Side-chain edits in a minibinder against thymidylate kinase

The target is thymidylate kinase, possibly just one domain of it: MARLILIDGPDNAGKTTMVRNILQISDRYELIDFPKRTDSGRFDIKSRNEVACFETMLEHLDPTKIYILDRGYISNWVYGLWRNKSVDLEEFEQYETDYLRLVDNHKVLTLILMRNNIDSSFKDDLISLSKEDFNYIISLFKTFANEHDIEQVQVLNHNGANKIKSVDANAQQRIISRVIKWAPRS

The starting binder has 63 residues: MSRAQRRRLRKAERKAKKARRDQKKAEKDIVRDNPGNPGDVKAFLKWFRKFLEKILDQRMAAA

Predicted complex (target, then binder):
């Protein structure tokens, strides 16, 4: 049984900063990666092989540590569904089943960092997706979180002037306190 | 080296051998199941081996 913190959510929701802040709590926390390509995304490997390989490695993790997974199972469901533009029952069941098996077999804290939708006034050349696709992806994360009673948190606010700021002064610290309470130092 | 330290080290070595066997089996499955993409298979196996080596190094240092 491993101890895992799953951090997922749409782009520009503050995941990188959250992961960094959790890693700074103590040396008990370590980042692990789900398999991915350099630069362009995931390896073109059957999903069942990737998941089986990753779950095999979970058996060998240090049980005294807490491992942070920055994206993974939930992103597989969200972006897999978005690419197919359809509800493929087999693919949908596979990714959901993979997540449910993970949380059944391990001690898992799952956090989905949410953000507000982008609107017609939004102009950011760094986002390659259409507004509709980006907002659809946000809605898929919300759907998964609601279906599985996963904690949704918002730490950043994106206003119409493309300004990004914390929703309040303590947003990050509340999540850090939640993490510490979830895995108290013995 | 104390008896307790030797026991911890031997246990860590047994776990490392099991992890390497589990890795070897998974690698065979990946090669078998993905015949059309040798480039991505090679890159994935490099990542997987690096990941396991990191884990095993940490456990041996702790033993």
């Amino acid at each position: 049984m491993a101890r895992l913190i799953l951090i997922d959510g749409p782009d520009n929701a503050g995941k990188t900063t959250m992961v960094r802040n959790i890693l700074q709590i103590s040396d008990r926390y370590e980042l692990i990666d789900f398999p991915k390509r350099t630069d362009s995304g995931r390896f073109d490997i059957k999903s069942r092989n990737e998941v089986a390989c990753f779950e095999t490695m979970l058996e060998h993790l240090d049980p005294t540590k807490i491992y942070i997974l920055d994206r993974g199972y939930i992103s597989n469901w969200v972006y897999g569904l978005w690419r197919n533009k359809s509800v493929d029952l087999e693919e949908f069941e596979q990714y959901e089943t993979d997540y449910l098996r993970l949380v059944d077999n391990h001690k898992v804290l799952t956090l989905i960092l949410m953000r507000n939708n982008i609107d017609s006034s939004f102009k950011d050349d760094l986002i390659s997706l259409s507004k509709e696709d980006f907002n659809y992806i946000i809605s898929l994360f919300k759907t998964f979180a609601n279906e599985h009673d996963i904690e949704q948190v918002q730490v950043l606010n994106h206003n119409g002037a493309n300004k990004i700021k914390s929703v309040d002064a303590n947003a990050q610290q509340r999540i850090i306190s939640r993490v510490i309470k979830w895995a108290p130092r013995s | 080296m104390s008896r307790a330290q030797r026991r911890r080290l031997r246990k860590a070595e047994r776990k490392a051998k099991k992890a390497r066997r589990d890795q070897k089996k998974a690698e065979k499955d990946i090669v078998r199941d993905n015949p059309g993409n040798p480039g991505d298979v090679k890159a994935f196996l490099k990542w997987f081996r690096k990941f396991l080596e990191k884990i095993l190094d940490q456990r041996m240092a702790a033993a």

The site centres on a helical stretch of the target carrying N49, C53, T56, M57 and H60. Around it lie the target's loop residues D33 to P35, F43 to K46 and L61 to P63, plus E30 on a strand. The binder meets this surface with two helices and the loop between them. Every structure and every effect on binding below comes from computer prediction, and none was measured.

The first variant carries F48V, in the binder's second helix. Predicted binding goes down from the start. The phenylalanine lies against target C53 and M57, and with valine the binder has no reliable placement. A short, branched side chain probably cannot reach this sulfur-rich, nonpolar patch. F48 stays.

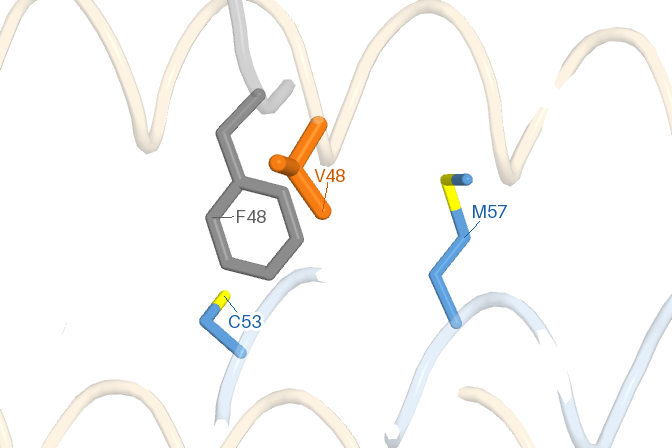
Binder edit F48V beside target C53 and M57, with the old side chain gray, the new one orange and target residues blue. Each close-up shows one of several predicted models, with close polar atoms joined by dashes; the text counts only contacts that most of the models share.

Swapping in A26V, in the first helix, is expected to make a stronger binder. Alanine has no consistent contact here, while valine reaches target C53 and T56, so its extra methyl groups plausibly fill a gap. Elsewhere, binder F44 picks up target F34 and binder K18 leaves target H60. This becomes the best design so far, and A26V is carried forward.

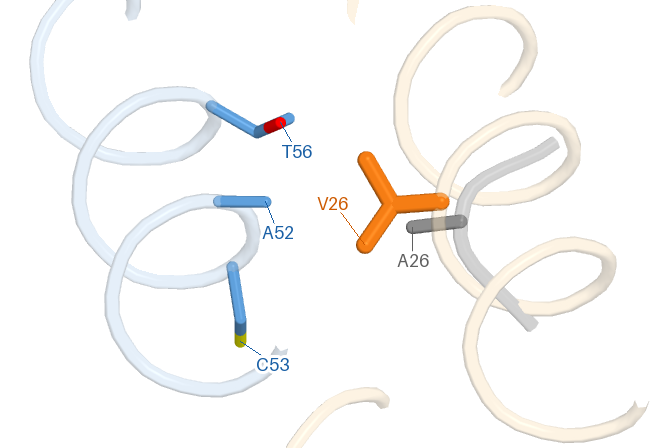
Binder edit A26V with target A52, C53 and T56.

K15M with D33A, both in the first helix, leaves the modelled hold far looser than in the best design so far. Binder position 15 only grazes the target as either lysine or methionine. Binder D33, however, has a backbone hydrogen bond with target K46 and also bonds to target N49, whereas alanine just brushes N49. Losing those bonds is the likelier cause, though the edits are not tested separately. Neither is kept.

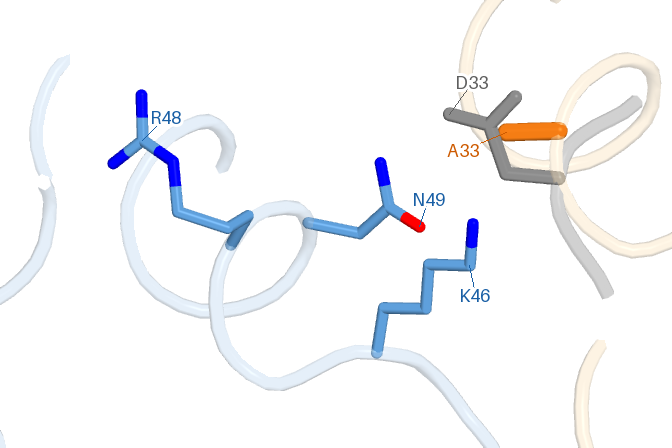
Binder edit D33A near target K46, R48 and N49.

Put simply, D22I with F44S is predicted to make the binder stick far less tightly. In the first helix, D22 hydrogen-bonds to target H60, despite sitting near the like charge of target E59. In the second, F44 nestles among target F34, P35, F43, I45, E50 and C53. The variant cannot be placed with confidence. Trading that ring for a small polar group looks costly, but D22I may contribute too, and both are dropped.

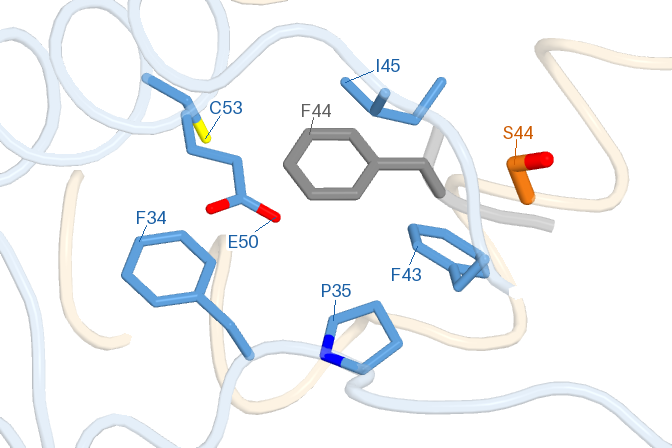
Binder edit F44S, laid onto the earlier design's pose, among target F34, P35, F43, I45, E50 and C53.

With F51R, in the second helix, computed binding moves sharply upward. The phenylalanine rests on target I32 and M57. Arginine keeps the M57 contact and adds a salt bridge to target D33. It seems to suit a spot where nonpolar surface borders an acid, since it offers a hydrocarbon stem with a positive tip. Binder D40 also gains a salt bridge to target R37. F51R joins A26V in the best design so far.

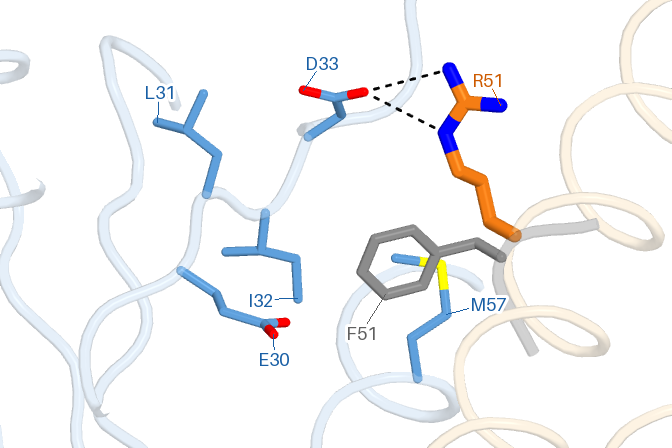
Binder edit F51R with target E30, L31, I32, D33 and M57.

Introducing R59L, near the end of the second helix, gives a weaker predicted binder. The arginine hydrogen-bonds to the backbone of target H60 and L61 and leans on L61 and D62. Leucine's side chain cannot donate hydrogen bonds and finds no lasting contact, although that need not be the whole explanation. R59 is retained.

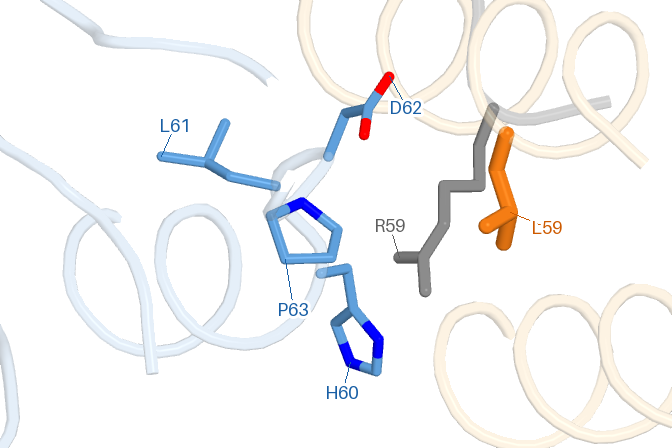
Binder edit R59L beside target H60, L61, D62 and P63.

F48L with L56I, both in the second helix, leaves the predicted grip much looser. Binder F48 spans target C53, T56 and M57, but leucine reaches only C53. Binder L56 merely skims target H60, and isoleucine has no regular partner. The binder's neighbouring rings also lose contacts, F44 with target P35 and W47 with target F43 and M57. As with F48V, a smaller residue may underfill the patch, though L56I cannot be cleared. The pair is set aside.

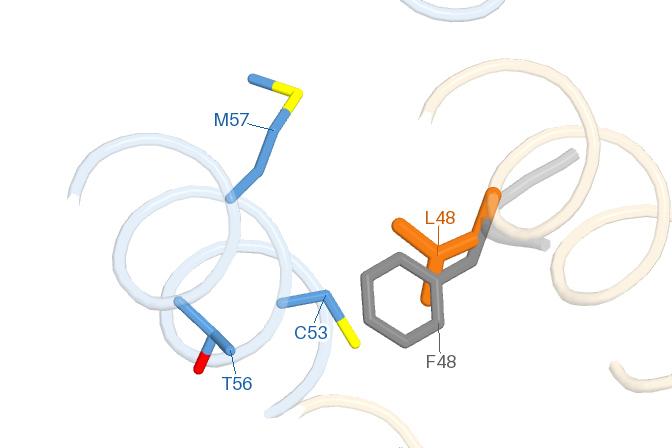
Binder edit F48L against target C53, T56 and M57.

In plain terms, I30V with L52M makes the binder stick more tightly in the prediction. In the first helix, I30 touches target N49 and C53, while valine touches I45 and N49. In the second, L52 hardly reaches target M57, while the longer, flexible methionine settles against it. Binder K54 also gains a salt bridge to target E30. A better nonpolar fit is a reasonable reading, but neither edit can take the credit alone. Both enter the best design so far.

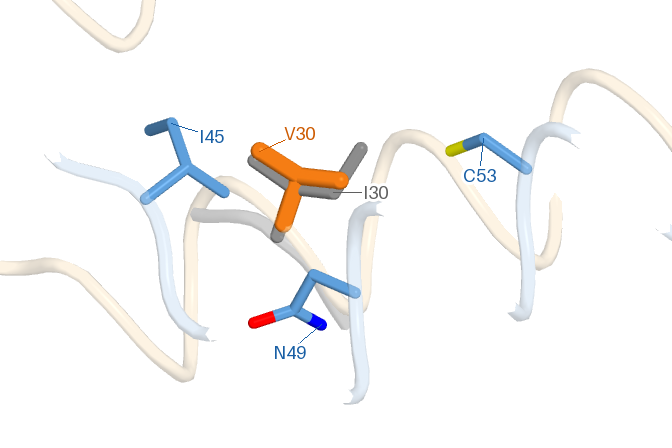
Binder edit I30V with target I45, N49 and C53.

For F48D, the direction of predicted binding is steeply downward. Where the ring covers target C53, T56 and M57, aspartate touches only M57, and the binder sits differently on the target. This again suggests a need for bulk, with the added cost of pulling a charged group out of water onto a nonpolar patch. The edit is dropped.

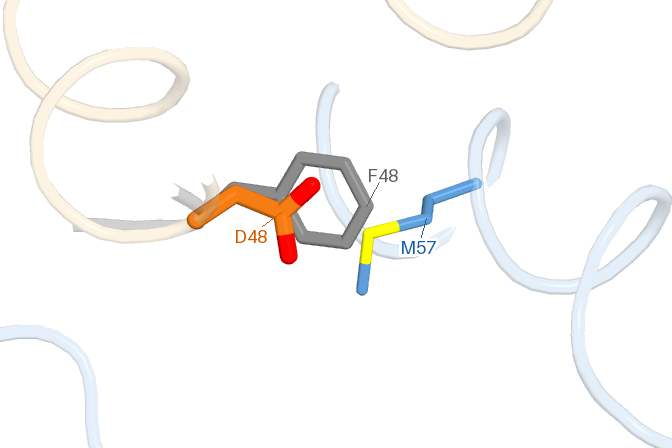
Binder edit F48D beside target M57, with the old binder laid onto the new pose.

Swapping in V26T is expected to leave a far weaker binder. Threonine is close to valine in shape, meets the same target residues (A52, C53 and T56) and even adds a hydrogen bond to T56. Farther along, though, binder D33 loses its bonds to target K46 and N49, and binder N34 comes off target I45. Burying a hydroxyl may cost more than the new bond repays. V26 stays.

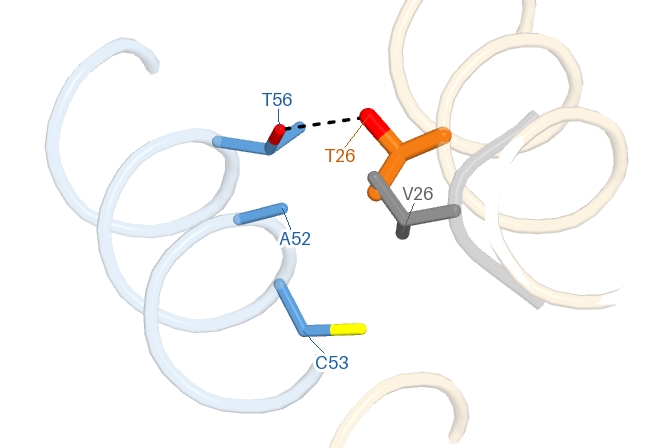
Binder edit V26T against target A52, C53 and T56.

R59S leaves the computed hold far looser than in the best design so far. Serine makes no stable contact, so arginine's bonds to the backbone of target H60 and L61 disappear, along with its packing against L61 and D62. Leucine loses the same contacts, so they do not explain why this drop is larger. The edit is not kept.

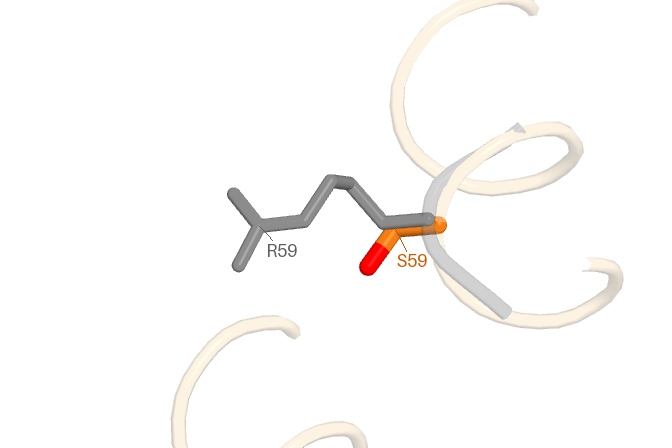
Binder edit R59S, with the old binder laid onto the new pose and no target residue near enough to draw.

Simply put, F44L with M52A is predicted to make the binder stick much less well. Binder F44 sits among target P35, F43, I45, E50 and C53, and binder M52 lies on target M57. With both shortened, no dependable binding arrangement emerges. The second helix has probably lost too much nonpolar surface, though each edit's share is unknown. Both are discarded.

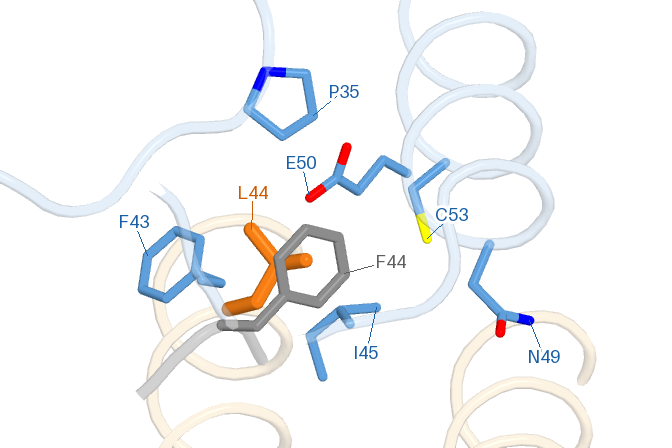
Binder edit F44L, laid onto the earlier design's pose, among target P35, F43, I45, N49, E50 and C53.

With R59I, predicted binding shows essentially no change. Isoleucine gives up arginine's bonds to the target backbone and only brushes target H60, while binder D33 gains a salt bridge to target R48. That distant gain might compensate, but the local contacts do not explain why isoleucine is tolerated when leucine and serine are not. The best design so far keeps R59.

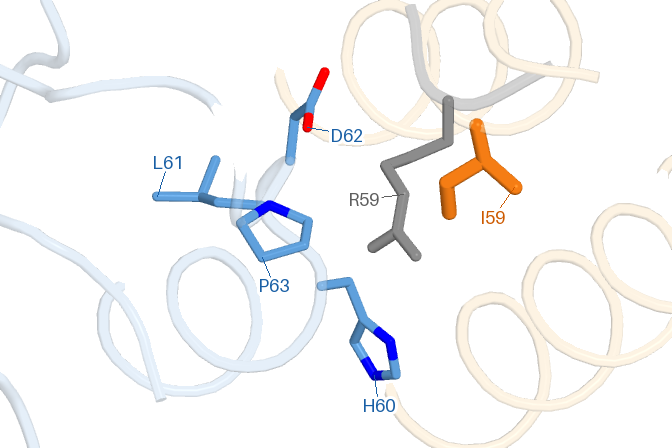
Binder edit R59I near target H60, L61, D62 and P63.

Bringing in N34Q, in the loop, and V41L, in the second helix, yields a far weaker binder in the prediction. Binder N34 rests on target I45 and hydrogen-bonds to target N49 and the K46 backbone, and binder V41 also touches I45. Neither replacement holds a contact. Binder D33 loses its bonds to K46 and N49 as well, and binder N37 its bond to target D44. Each edit adds just one carbon, which suggests that this corner depends on precise geometry. Neither is carried forward.

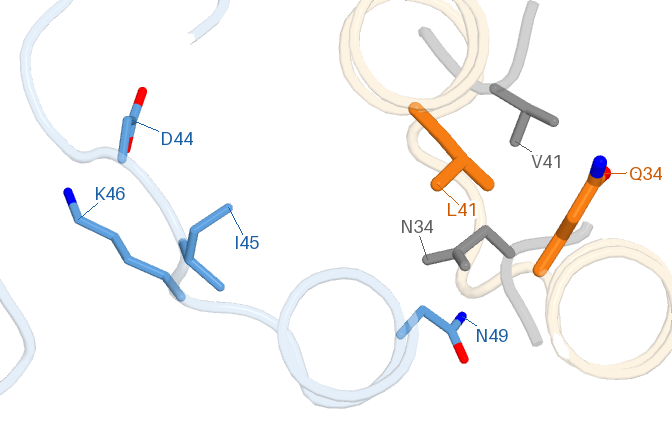
Binder edits N34Q and V41L with target D44, I45, K46 and N49.

V30S leaves the modelled hold much looser. Valine lies against target I45 and N49, and with serine the binder's position becomes uncertain. Both isoleucine and valine supply nonpolar bulk here, which the small, polar serine presumably cannot replace. V30 stays.

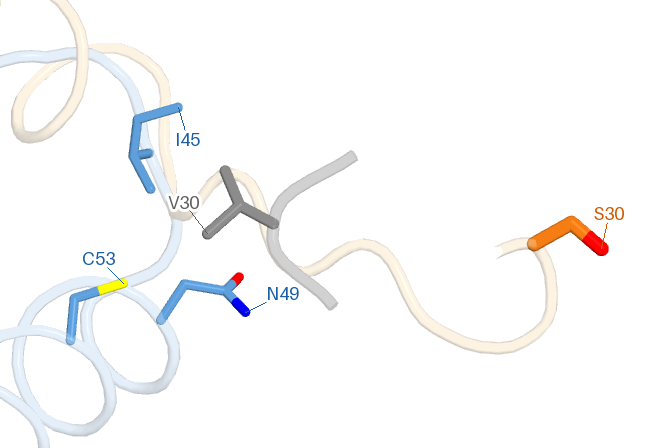
Binder edit V30S, laid onto the earlier design's pose, beside target I45, N49 and C53.

In short, V26L with A62M is expected to make the binder stick far less tightly. Leucine meets target A52, C53 and T56 just as valine does, and methionine, at the tip of the second helix, turns a glancing contact with target D62 into real packing. Yet binder D22 loses its hydrogen bond to target H60, and binder W47 comes off target F43. The larger leucine may nudge the binder out of place, but A62M could also be responsible. Both are dropped.

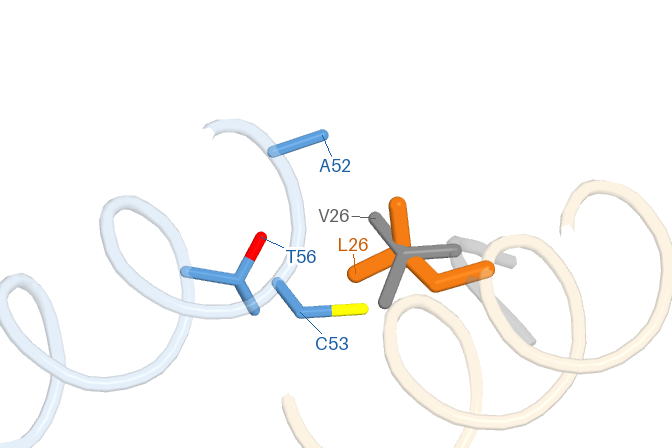
Binder edit V26L against target A52, C53 and T56.

For Q58E with R59I, computed binding stays about level. Binder Q58, in the second helix, hydrogen-bonds to target E30, whereas glutamate puts a negative charge beside that acid. Isoleucine again only skims target H60. The contacts look poorer and do not account for the outcome, although water may screen the repulsion at this end of the helix. Neither edit is adopted.

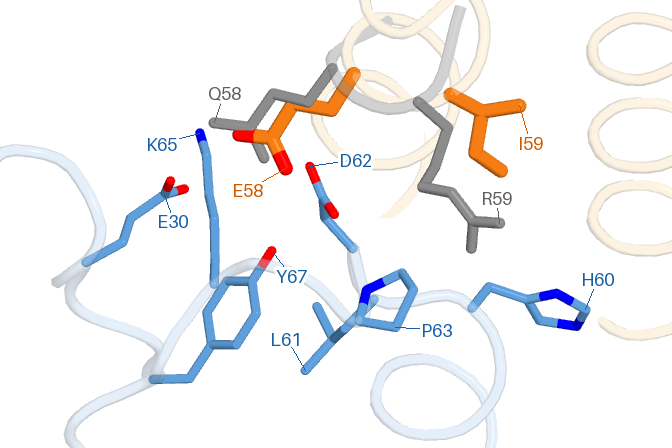
Binder edits Q58E and R59I with target E30, H60, L61, D62, P63, K65 and Y67.

The best design overall carries A26V, I30V, F51R and L52M, and is predicted to bind far better than the start, with a confidently modelled interface. Its sequence is: MSRAQRRRLRKAERKAKKARRDQKKVEKDVVRDNPGNPGDVKAFLKWFRKRMEKILDQRMAAA

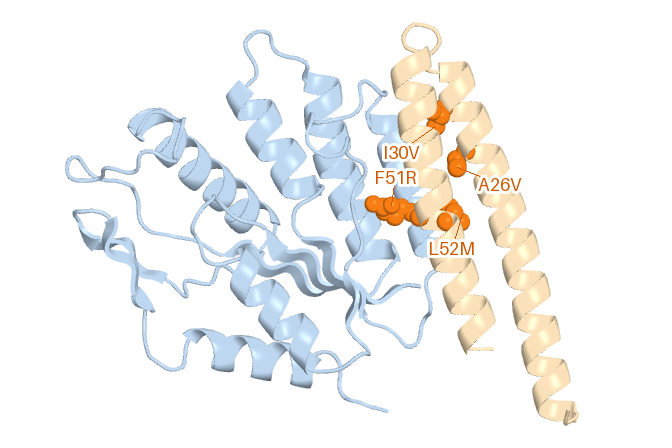
The whole final complex, with the target pale blue, the binder pale orange and side chains that differ from the start as orange spheres.

For this target, the predictions favor large nonpolar side chains at the centre of the second helix. Binder F44 sits among target P35, F43 and I45, with binder W47 alongside, and binder F48 covers target C53, T56 and M57. Beside them, they favor arginine at binder position 51, which pairs with target D33 while still touching M57. On the first helix they favor compact nonpolar residues, with valine at 26 and at 30, the latter improving the design in combination with methionine at 52.

Around the loop, the predictions favor keeping the binder's short polar D33 and N34 against target K46 and N49, and its V41 against target I45, though that evidence comes from paired edits. Binder positions 58 and 59 are less clear-cut: isoleucine can stand in at 59, with or without glutamate at 58, but leucine and serine at 59 lower predicted binding. The changes to avoid are shrinking the central aromatics, putting an acid at 48, making 26 or 30 polar and, more tentatively, going larger than valine at 26 or lengthening 34 and 41.